Biochemist: The target is a DUF2247 domain-containing protein from Pseudomonadota: MNLDLTAQKVRLSWKDILWGYGNKYLGWADVAAYARKMTLSDHDERVFKLSLINKSNILELKPVLEDLASEMRDYSPKNWLYVLLSDVFHRKEEFEDPLGEVEKIYADFDYPEEIESFVRYMPPKDGYIPSAHTYEENIARLYSHWEHYLNNGGGQG

The starting nanobody, numbered sequentially along its chain, is: QVQLQESGGGLVQAGGSLRLSCKASGILVSLLTTTWYRQAPGKERELVALITPDGGTNTVDSVKGRFTISRDNVQNTVYLEMNNLKPEDTAVYYCNANDRKTLLHYWGQGTQVTVSS

Predicted starting complex, target first:
């Protein structure tokens, strides 16, 4: 996956980066690129070490990243839900079925209620009746709910 | 007219098994995303399992390993096999189907599952 992390509306913590790396949403090059950007505002030596990761020292990445993320509390991958959905939405012409990508993300995140309204196979809960509308209206509603979710910062409140 | 009919519910002792059926008419189940929901008294309807047109299956974590969804295209039926049933599985079980080409939803009337301790 080739995400532009600098264009995202949410700020990713080092716990977010570790989770994304462990789940293969980020490669080593993505982590290194993010760390290079962070050296402009974060002078932590571990951030600097991550910024120097390349093909020859990839094995050094995970221990440093784990140490950097080590202030462990309960963690929710809510930021990644937003980031992945934002990526598909803004690059939807690159996907054969953008609403199908929403379905995959929904399943991967164990069916989060906050995005249910734009999952194509989920029945509406707000009294909307698909049979009273055209196919085009039903599709437009899904994209409208998706965009609304993204504009509200992915349930940050 | 597209119609869904659930069957296979009933009373069973804890640890027992049931197989629910959702038989479709008026459309091929191979074209549908079929979802099983359940609703216990006083609770909101919750997703249990689903199967997509391409045959991909998913179950929610709370029933993973105990419930299996499958589809028989010859019988035009989607099944929910429920094993190692617990009293908390007691609910009315509904099937819902969504047709990707129309985005319409179809509901069955539900079938009661009661698990006694």
């Amino acid at each position: 996956m080739n995400l532009d992390l600098t264009a995202q509306k949410v700020r990713l913590s080092w716990k977010d980066i570790l989770w994304g790396y462990g789940n293969k949403y980020l490669g080593w090059a993505d982590v290194a690129a993010y760390a290079r950007k962070m050296t402009l505002s974060d002078h932590d030596e571990r951030v600097f070490k991550l910024s120097l990761i390349n093909k020859s020292n990839i094995l050094e990445l995970k221990p440093v990243l784990e140490d950097l993320a080590s202030e462990m509390r309960d963690y929710s991958p809510k930021n990644w839900l937003y980031v992945l959905l934002s990526d598909v939405f803004h690059r939807k012409e690159e996907f054969e079925d953008p609403l199908g990508e929403v379905e995959k993300i929904y399943a991967d995140f164990d069916y989060p209620e906050e995005i249910e309204s734009f999952v194509r196979y989920m029945p509406p809960k707000d009294g909307y009746i698909p049979s009273a509308h055209t196919y085009e209206e039903n599709i437009a509603r899904l994209y409208s709910h998706w965009e609304h979710y993204l504009n509200n910062g992915g349930g940050q409140g | 007219q597209v119609q869904l009919q659930e069957s296979g519910g009933g009373l069973v002792q804890a640890g027992g098994s049931l197989r629910l059926s959702c038989k479709a008419s008026g459309i091929l189940v191979s074209l549908l995303t079929t979802t099983w929901y359940r609703q216990a008294p006083g609770k909101e309807r919750e997703l249990v399992a689903l199967i997509t047109p391409d045959g991909g299956t998913n179950t929610v974590d709370s029933v993973k390993g105990r419930f299996t969804i499958s589809r028989d295209n010859v019988q035009n039926t989607v099944y929910l096999e429920m094993n190692n049933l617990k009293p908390e599985d007691t609910a009315v079980y509904y099937c819902n189907a969504n047709d990707r080409k129309t985005l319409l939803h179809y509901w069955g009337q539900g079938t009661q599952v009661t698990v006694s301790s």

Structural biologist: Every structure and binding outcome here is predicted, and none is measured.

Biochemist: The first step gives the binder lysine in place of Leu50, aspartate in place of Asn98 and tyrosine in place of Leu103. What happens?

Structural biologist: On the target, Leu50 touches Tyr111 and Tyr121, Asn98 touches Tyr121, and Leu103 meets Arg120, Tyr135, Asn138 and Ile139. Predicted binding is greatly reduced, with no reliable placement of the binder. Burying charges against tyrosines may be costly, but the edits cannot be judged separately.

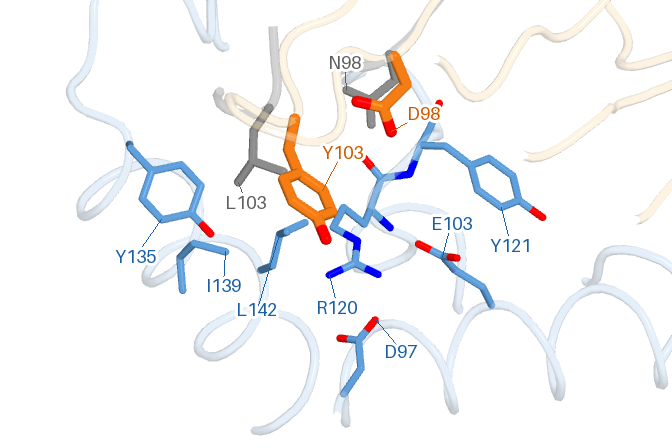
Tyr103 and Asp98, overlaid on the parent's pose near target Arg120, Tyr121 and Tyr135, with old side chains gray, new ones orange and target residues blue. Throughout, dashed lines are the polar contacts of just the one model drawn; the text goes by what most predictions agree on, which may be fewer bonds.

Biochemist: What about isoleucine in place of Asn58?

Structural biologist: Asn58, in CDR2, rests against target Tyr111. The edit is predicted to be deleterious. Isoleucine keeps that contact, but binder Leu50 and Asp61 lose target Tyr111 and Asp110, respectively, suggesting that the branched side chain disturbs nearby packing.

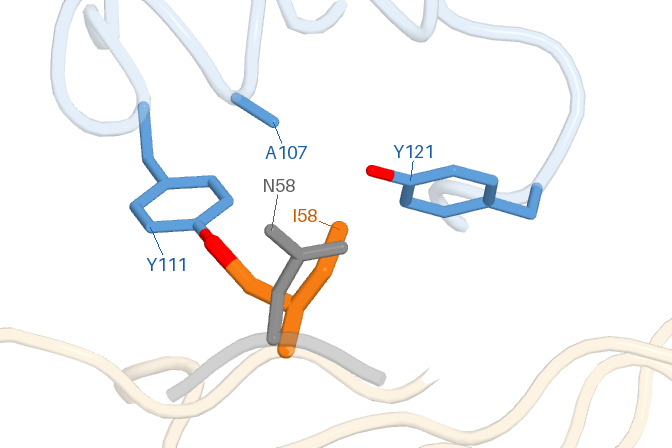
Isoleucine in place of Asn58, near target Tyr111.

Biochemist: And arginine in place of Leu104?

Structural biologist: This CDR3 leucine lies on the target's helical Pro130 and Ser131. The variant underperforms in silico. Arginine retains only Ser131, while binder Leu50 and Asn58 lose target Tyr111. A long, charged side chain probably suits this spot poorly.

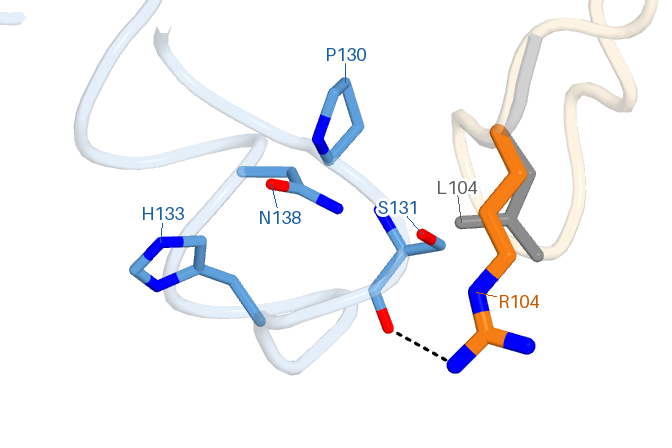
Arginine in place of Leu104, near target Pro130 and Ser131.

Biochemist: How does isoleucine in place of His105 fare?

Structural biologist: His105, also in CDR3, lies along the target loop at Tyr121, Met122 and Pro123. Predicted binding is reduced. Isoleucine reaches only Pro123, so hydrophobicity alone apparently cannot replace a flat ring.

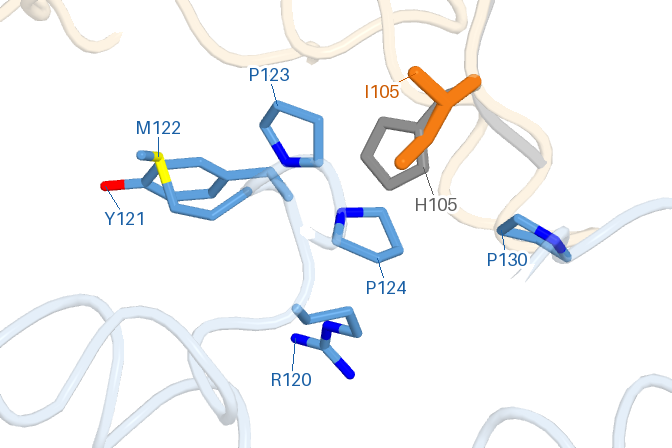
Isoleucine in place of His105, near target Tyr121, Met122 and Pro123.

Biochemist: And phenylalanine in place of His105, against those same residues?

Structural biologist: That is predicted to be beneficial, and it enters the parent sequence. Phenylalanine keeps histidine's contacts and adds target Pro124 and Pro130. Aromatic faces pack well against proline rings, which likely explains the gain.

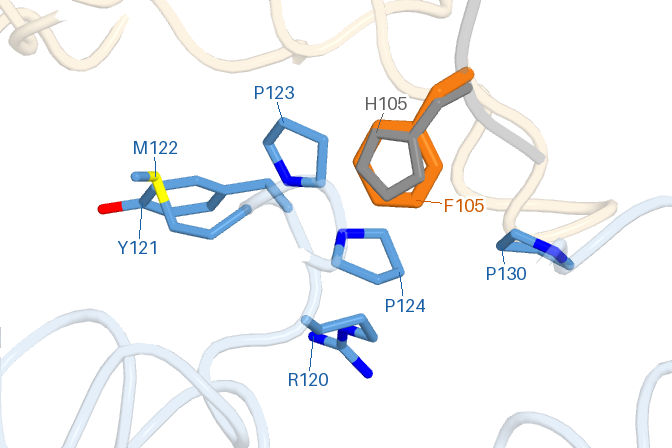
Phenylalanine in place of His105, near target Pro123, Pro124 and Pro130.

Biochemist: What does phenylalanine in place of Asn98 do?

Structural biologist: Asn98, in CDR3, touches target Tyr121. Predicted binding is essentially unchanged, so the parent sequence keeps asparagine. The ring adds target Arg120, and binder Arg100 gains a salt bridge to target Asp97. Why these bring no benefit is unclear.

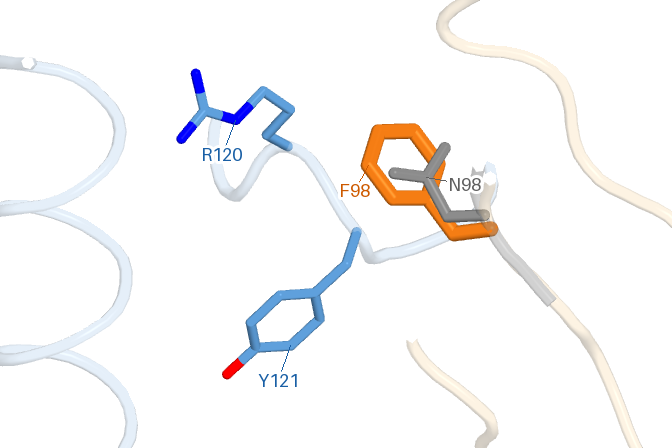
Phenylalanine in place of Asn98, near target Arg120 and Tyr121.

Biochemist: Suppose that edit comes with arginine in place of Asn58 and methionine in place of Leu103?

Structural biologist: On the target, Asn58 touches Tyr111, Asn98 touches Tyr121, and Leu103 meets Arg120 and the helix bearing Tyr135, Asn138 and Ile139. This step comes out ahead in the prediction, and all three edits join the parent sequence. Those contacts persist, while Arg58 hydrogen-bonds to target Tyr106, Phe98 adds target Arg120, and flexible Met103 reaches target Leu142. Since Phe98 alone is neutral, the gain probably involves one or both of its companions.

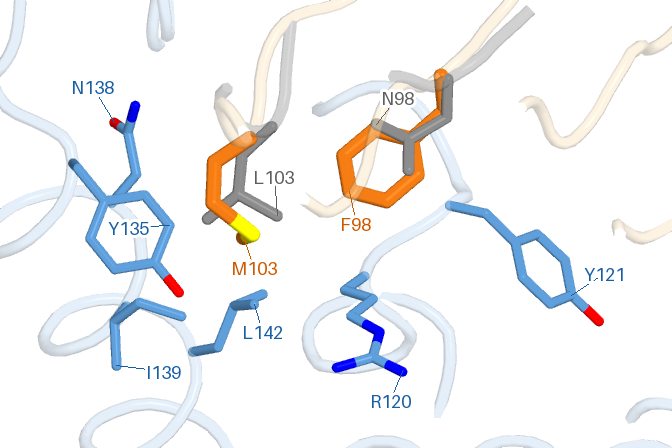
Met103 and Phe98 replacing leucine and asparagine, near target Arg120, Tyr121 and Leu142.

Biochemist: What about proline in place of Asn96, leucine in place of Phe98 and tryptophan in place of Phe105?

Structural biologist: Asn96 grazes target Pro123, Phe98 covers target Arg120 and Tyr121, and Phe105 spans target Tyr121 through Pro124, plus Pro130. The step is predicted to be strongly harmful. Pro96 still only grazes its neighbor, Leu98 loses Tyr121, and Trp105 loses Pro130. Proline may distort the base of CDR3, or tryptophan may be too bulky.

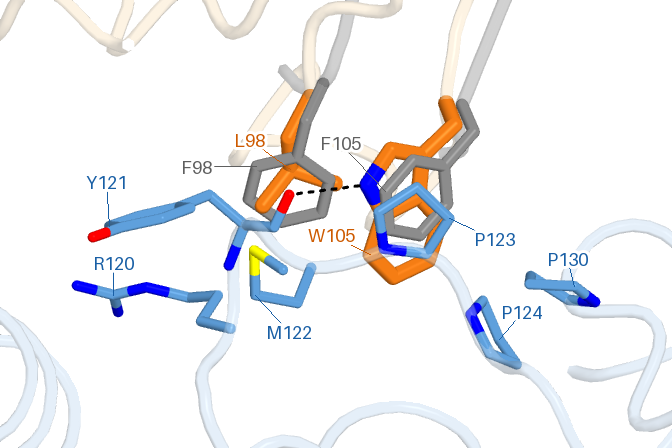
Trp105 and Leu98 replacing phenylalanines, near target Tyr121, Pro123 and Pro130.

Biochemist: And glutamate in place of Phe98, whose ring lies against target Arg120 and Tyr121?

Structural biologist: Predicted binding is sharply reduced. The binder shifts, and glutamate touches only Tyr121, forming no salt bridge with Arg120. Since asparagine and phenylalanine are both tolerated, the likely problem is a partly buried, unpaired negative charge.

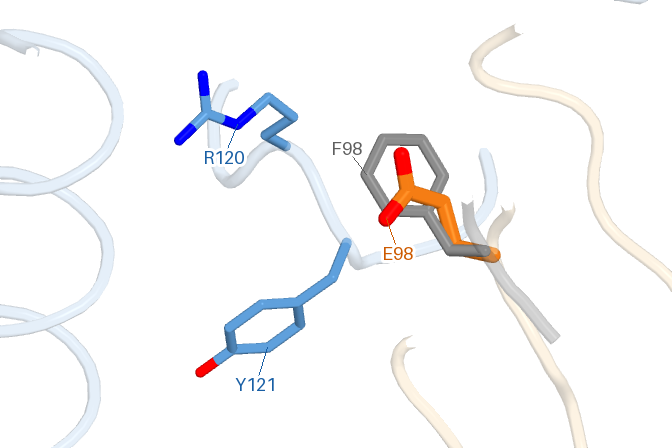
Glutamate in place of Phe98, near target Arg120 and Tyr121.

Biochemist: How about methionine in place of Leu104, which rests on target Pro130 and Ser131?

Structural biologist: It is predicted to be neutral, and leucine stays. Methionine keeps only Ser131, just as arginine does. That suggests arginine's penalty comes from its charge or bulk more than from losing Pro130.

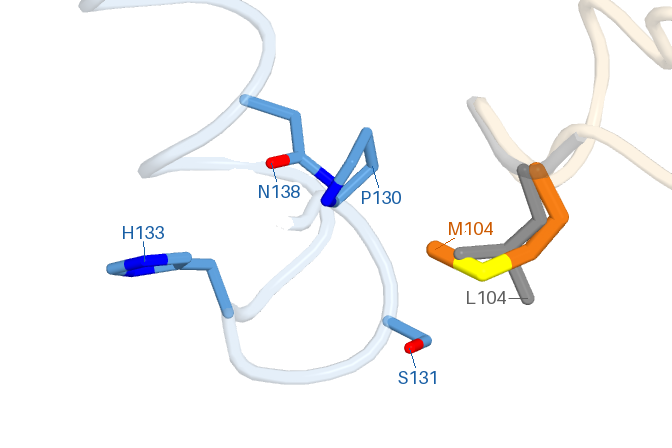
Methionine in place of Leu104, near target Pro130 and Ser131.

Biochemist: What follows from leucine in place of Met103, phenylalanine in place of Leu104 and valine in place of Phe105?

Structural biologist: The existing trio covers the target from Arg120 through Pro124, along with Pro130, Ser131 and the Tyr135 helix. The variant comes out far behind in the prediction. The binder moves, leaving Leu103 on target Tyr135 and Asn138, Phe104 on target Ser131, and Val105 just brushing target Pro130. Losing the ring at 105 plausibly contributes, as the isoleucine edit there suggests.

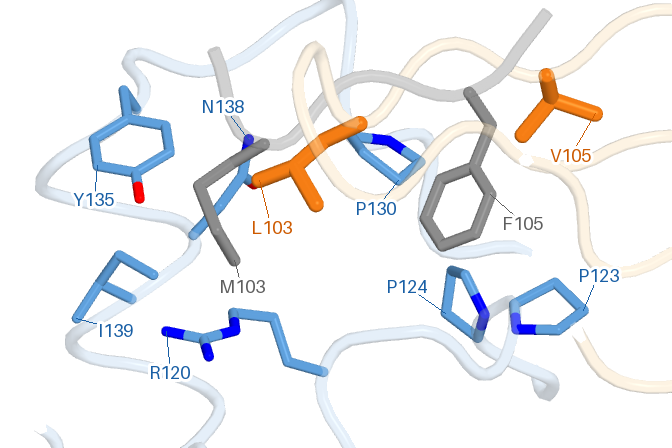
Leu103 and Val105 replacing methionine and phenylalanine, near target Pro130, Tyr135 and Asn138.

Biochemist: And serine in place of Arg58, isoleucine in place of Leu104 and tyrosine in place of Phe105?

Structural biologist: On the target, Arg58 engages Tyr106 and Tyr111, Leu104 touches Pro130 and Ser131, and Phe105 covers the proline-rich patch. Predicted binding is reduced. Ser58 hydrogen-bonds to Tyr111 but loses Tyr106, and Ile104 makes no lasting contact. Tyr105 preserves the ring's packing and adds hydrogen bonds to the target backbone at Arg120 and Met122. The losses at 58 and 104 may outweigh those bonds, so tyrosine's own effect remains unknown.

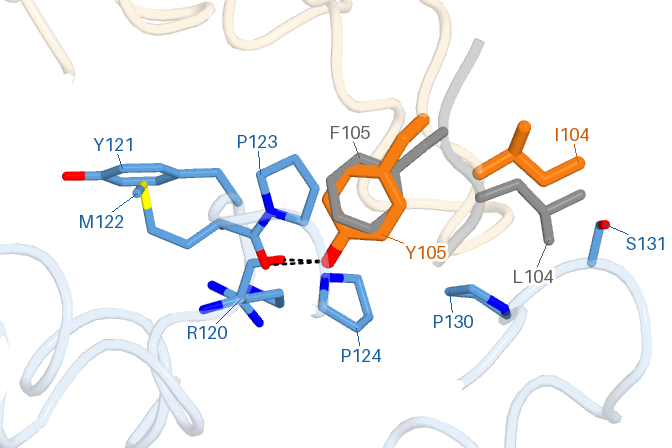
Tyr105 and Ile104 replacing phenylalanine and leucine, near target Arg120, Met122 and Pro130.

Biochemist: What about valine in place of Arg58, tryptophan in place of Arg100 and glutamine in place of Met103?

Structural biologist: Arg58 holds target Tyr106 and Tyr111, Arg100 leans on target Arg120 despite their like charges, and Met103 lies against that arginine and the target's Tyr135 helix. The step is predicted to be highly deleterious. No dependable arrangement emerges, so contacts cannot explain it, though polar glutamine may suit that largely hydrophobic helix face poorly.

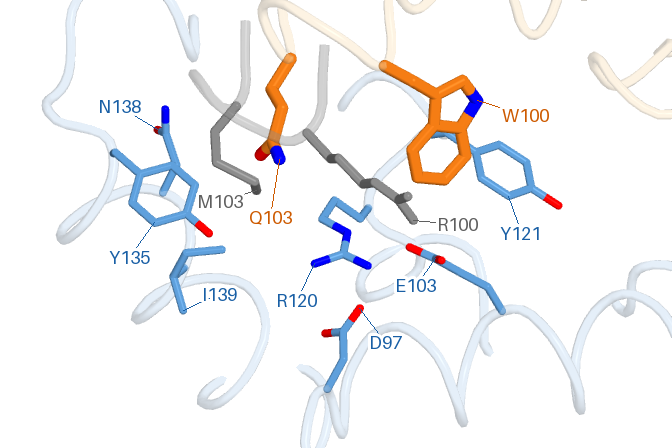
Gln103 and Trp100 replacing methionine and arginine, near target Arg120, Tyr135 and Ile139.

Biochemist: How does serine in place of Phe105 fare?

Structural biologist: Phe105 spans target Tyr121 through Pro124 and reaches Pro130. The variant underperforms in silico. Serine finds no stable partner, presumably being too small and polar to cover that surface.

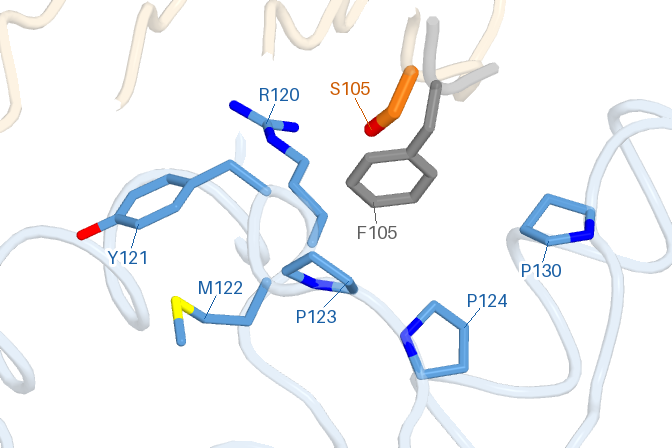
Serine in place of Phe105, near target Tyr121, Pro123 and Pro130.

Biochemist: And phenylalanine in place of Arg58, leucine in place of Phe98 and aspartate in place of Phe105?

Structural biologist: On the target, Arg58 meets Tyr106 and Tyr111, Phe98 meets Arg120 and Tyr121, and Phe105 covers the prolines. Predicted binding is greatly reduced. The binder repositions, with Phe58 disengaged, Leu98 skimming the target loop and Asp105 hydrogen-bonded to target Ser131. Binder Tyr37, Leu47 and Leu50 also lose their hold on that loop. A carboxylate facing nonpolar rings is a plausible cause, though the other edits may contribute.

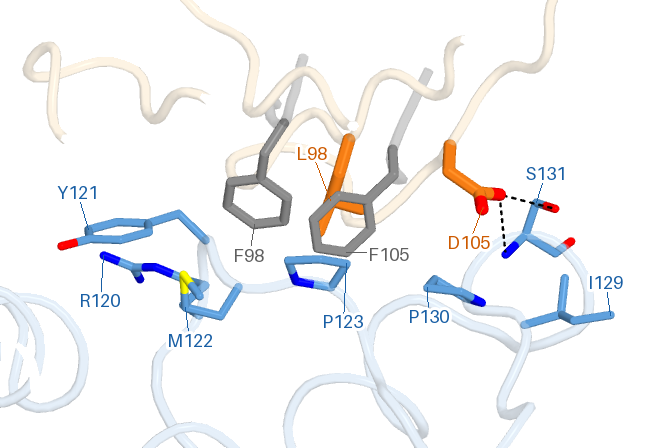
Asp105 and Leu98 replacing phenylalanines, near target Tyr121, Pro123 and Ser131.

Biochemist: Which design is best overall?

Structural biologist: The one carrying Arg58, Phe98, Met103 and Phe105. It far outperforms the starting nanobody in silico, with moderate confidence in its predicted interface: QVQLQESGGGLVQAGGSLRLSCKASGILVSLLTTTWYRQAPGKERELVALITPDGGTRTVDSVKGRFTISRDNVQNTVYLEMNNLKPEDTAVYYCNAFDRKTMLFYWGQGTQVTVSS

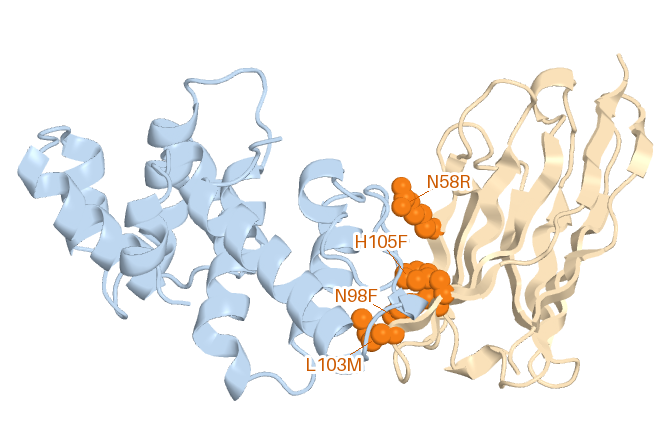
The final complex, with the target pale blue, the binder pale orange and side chains differing from the start as orange spheres.

Biochemist: So what does this target want from a binder?

Structural biologist: The predictions favor nonpolar CDR3 packing around the target loop from Arg120 to Pro124, supported by binder Thr33, Tyr37, Leu47, Leu50 and Trp107. The clearest preference is for phenylalanine at binder position 105, against the target's prolines. Methionine at 103, reaching along the helix, and arginine at 58, bonding to target Tyr106, are favored as a set with Phe98. Position 98 accepts asparagine or phenylalanine, and 104 accepts leucine or methionine.

The predictions disfavor isoleucine or serine at 105, glutamate at 98, arginine at 104 and isoleucine at 58. More broadly, they argue against giving up the ring at 105 or introducing charge where CDR3 packs against the target.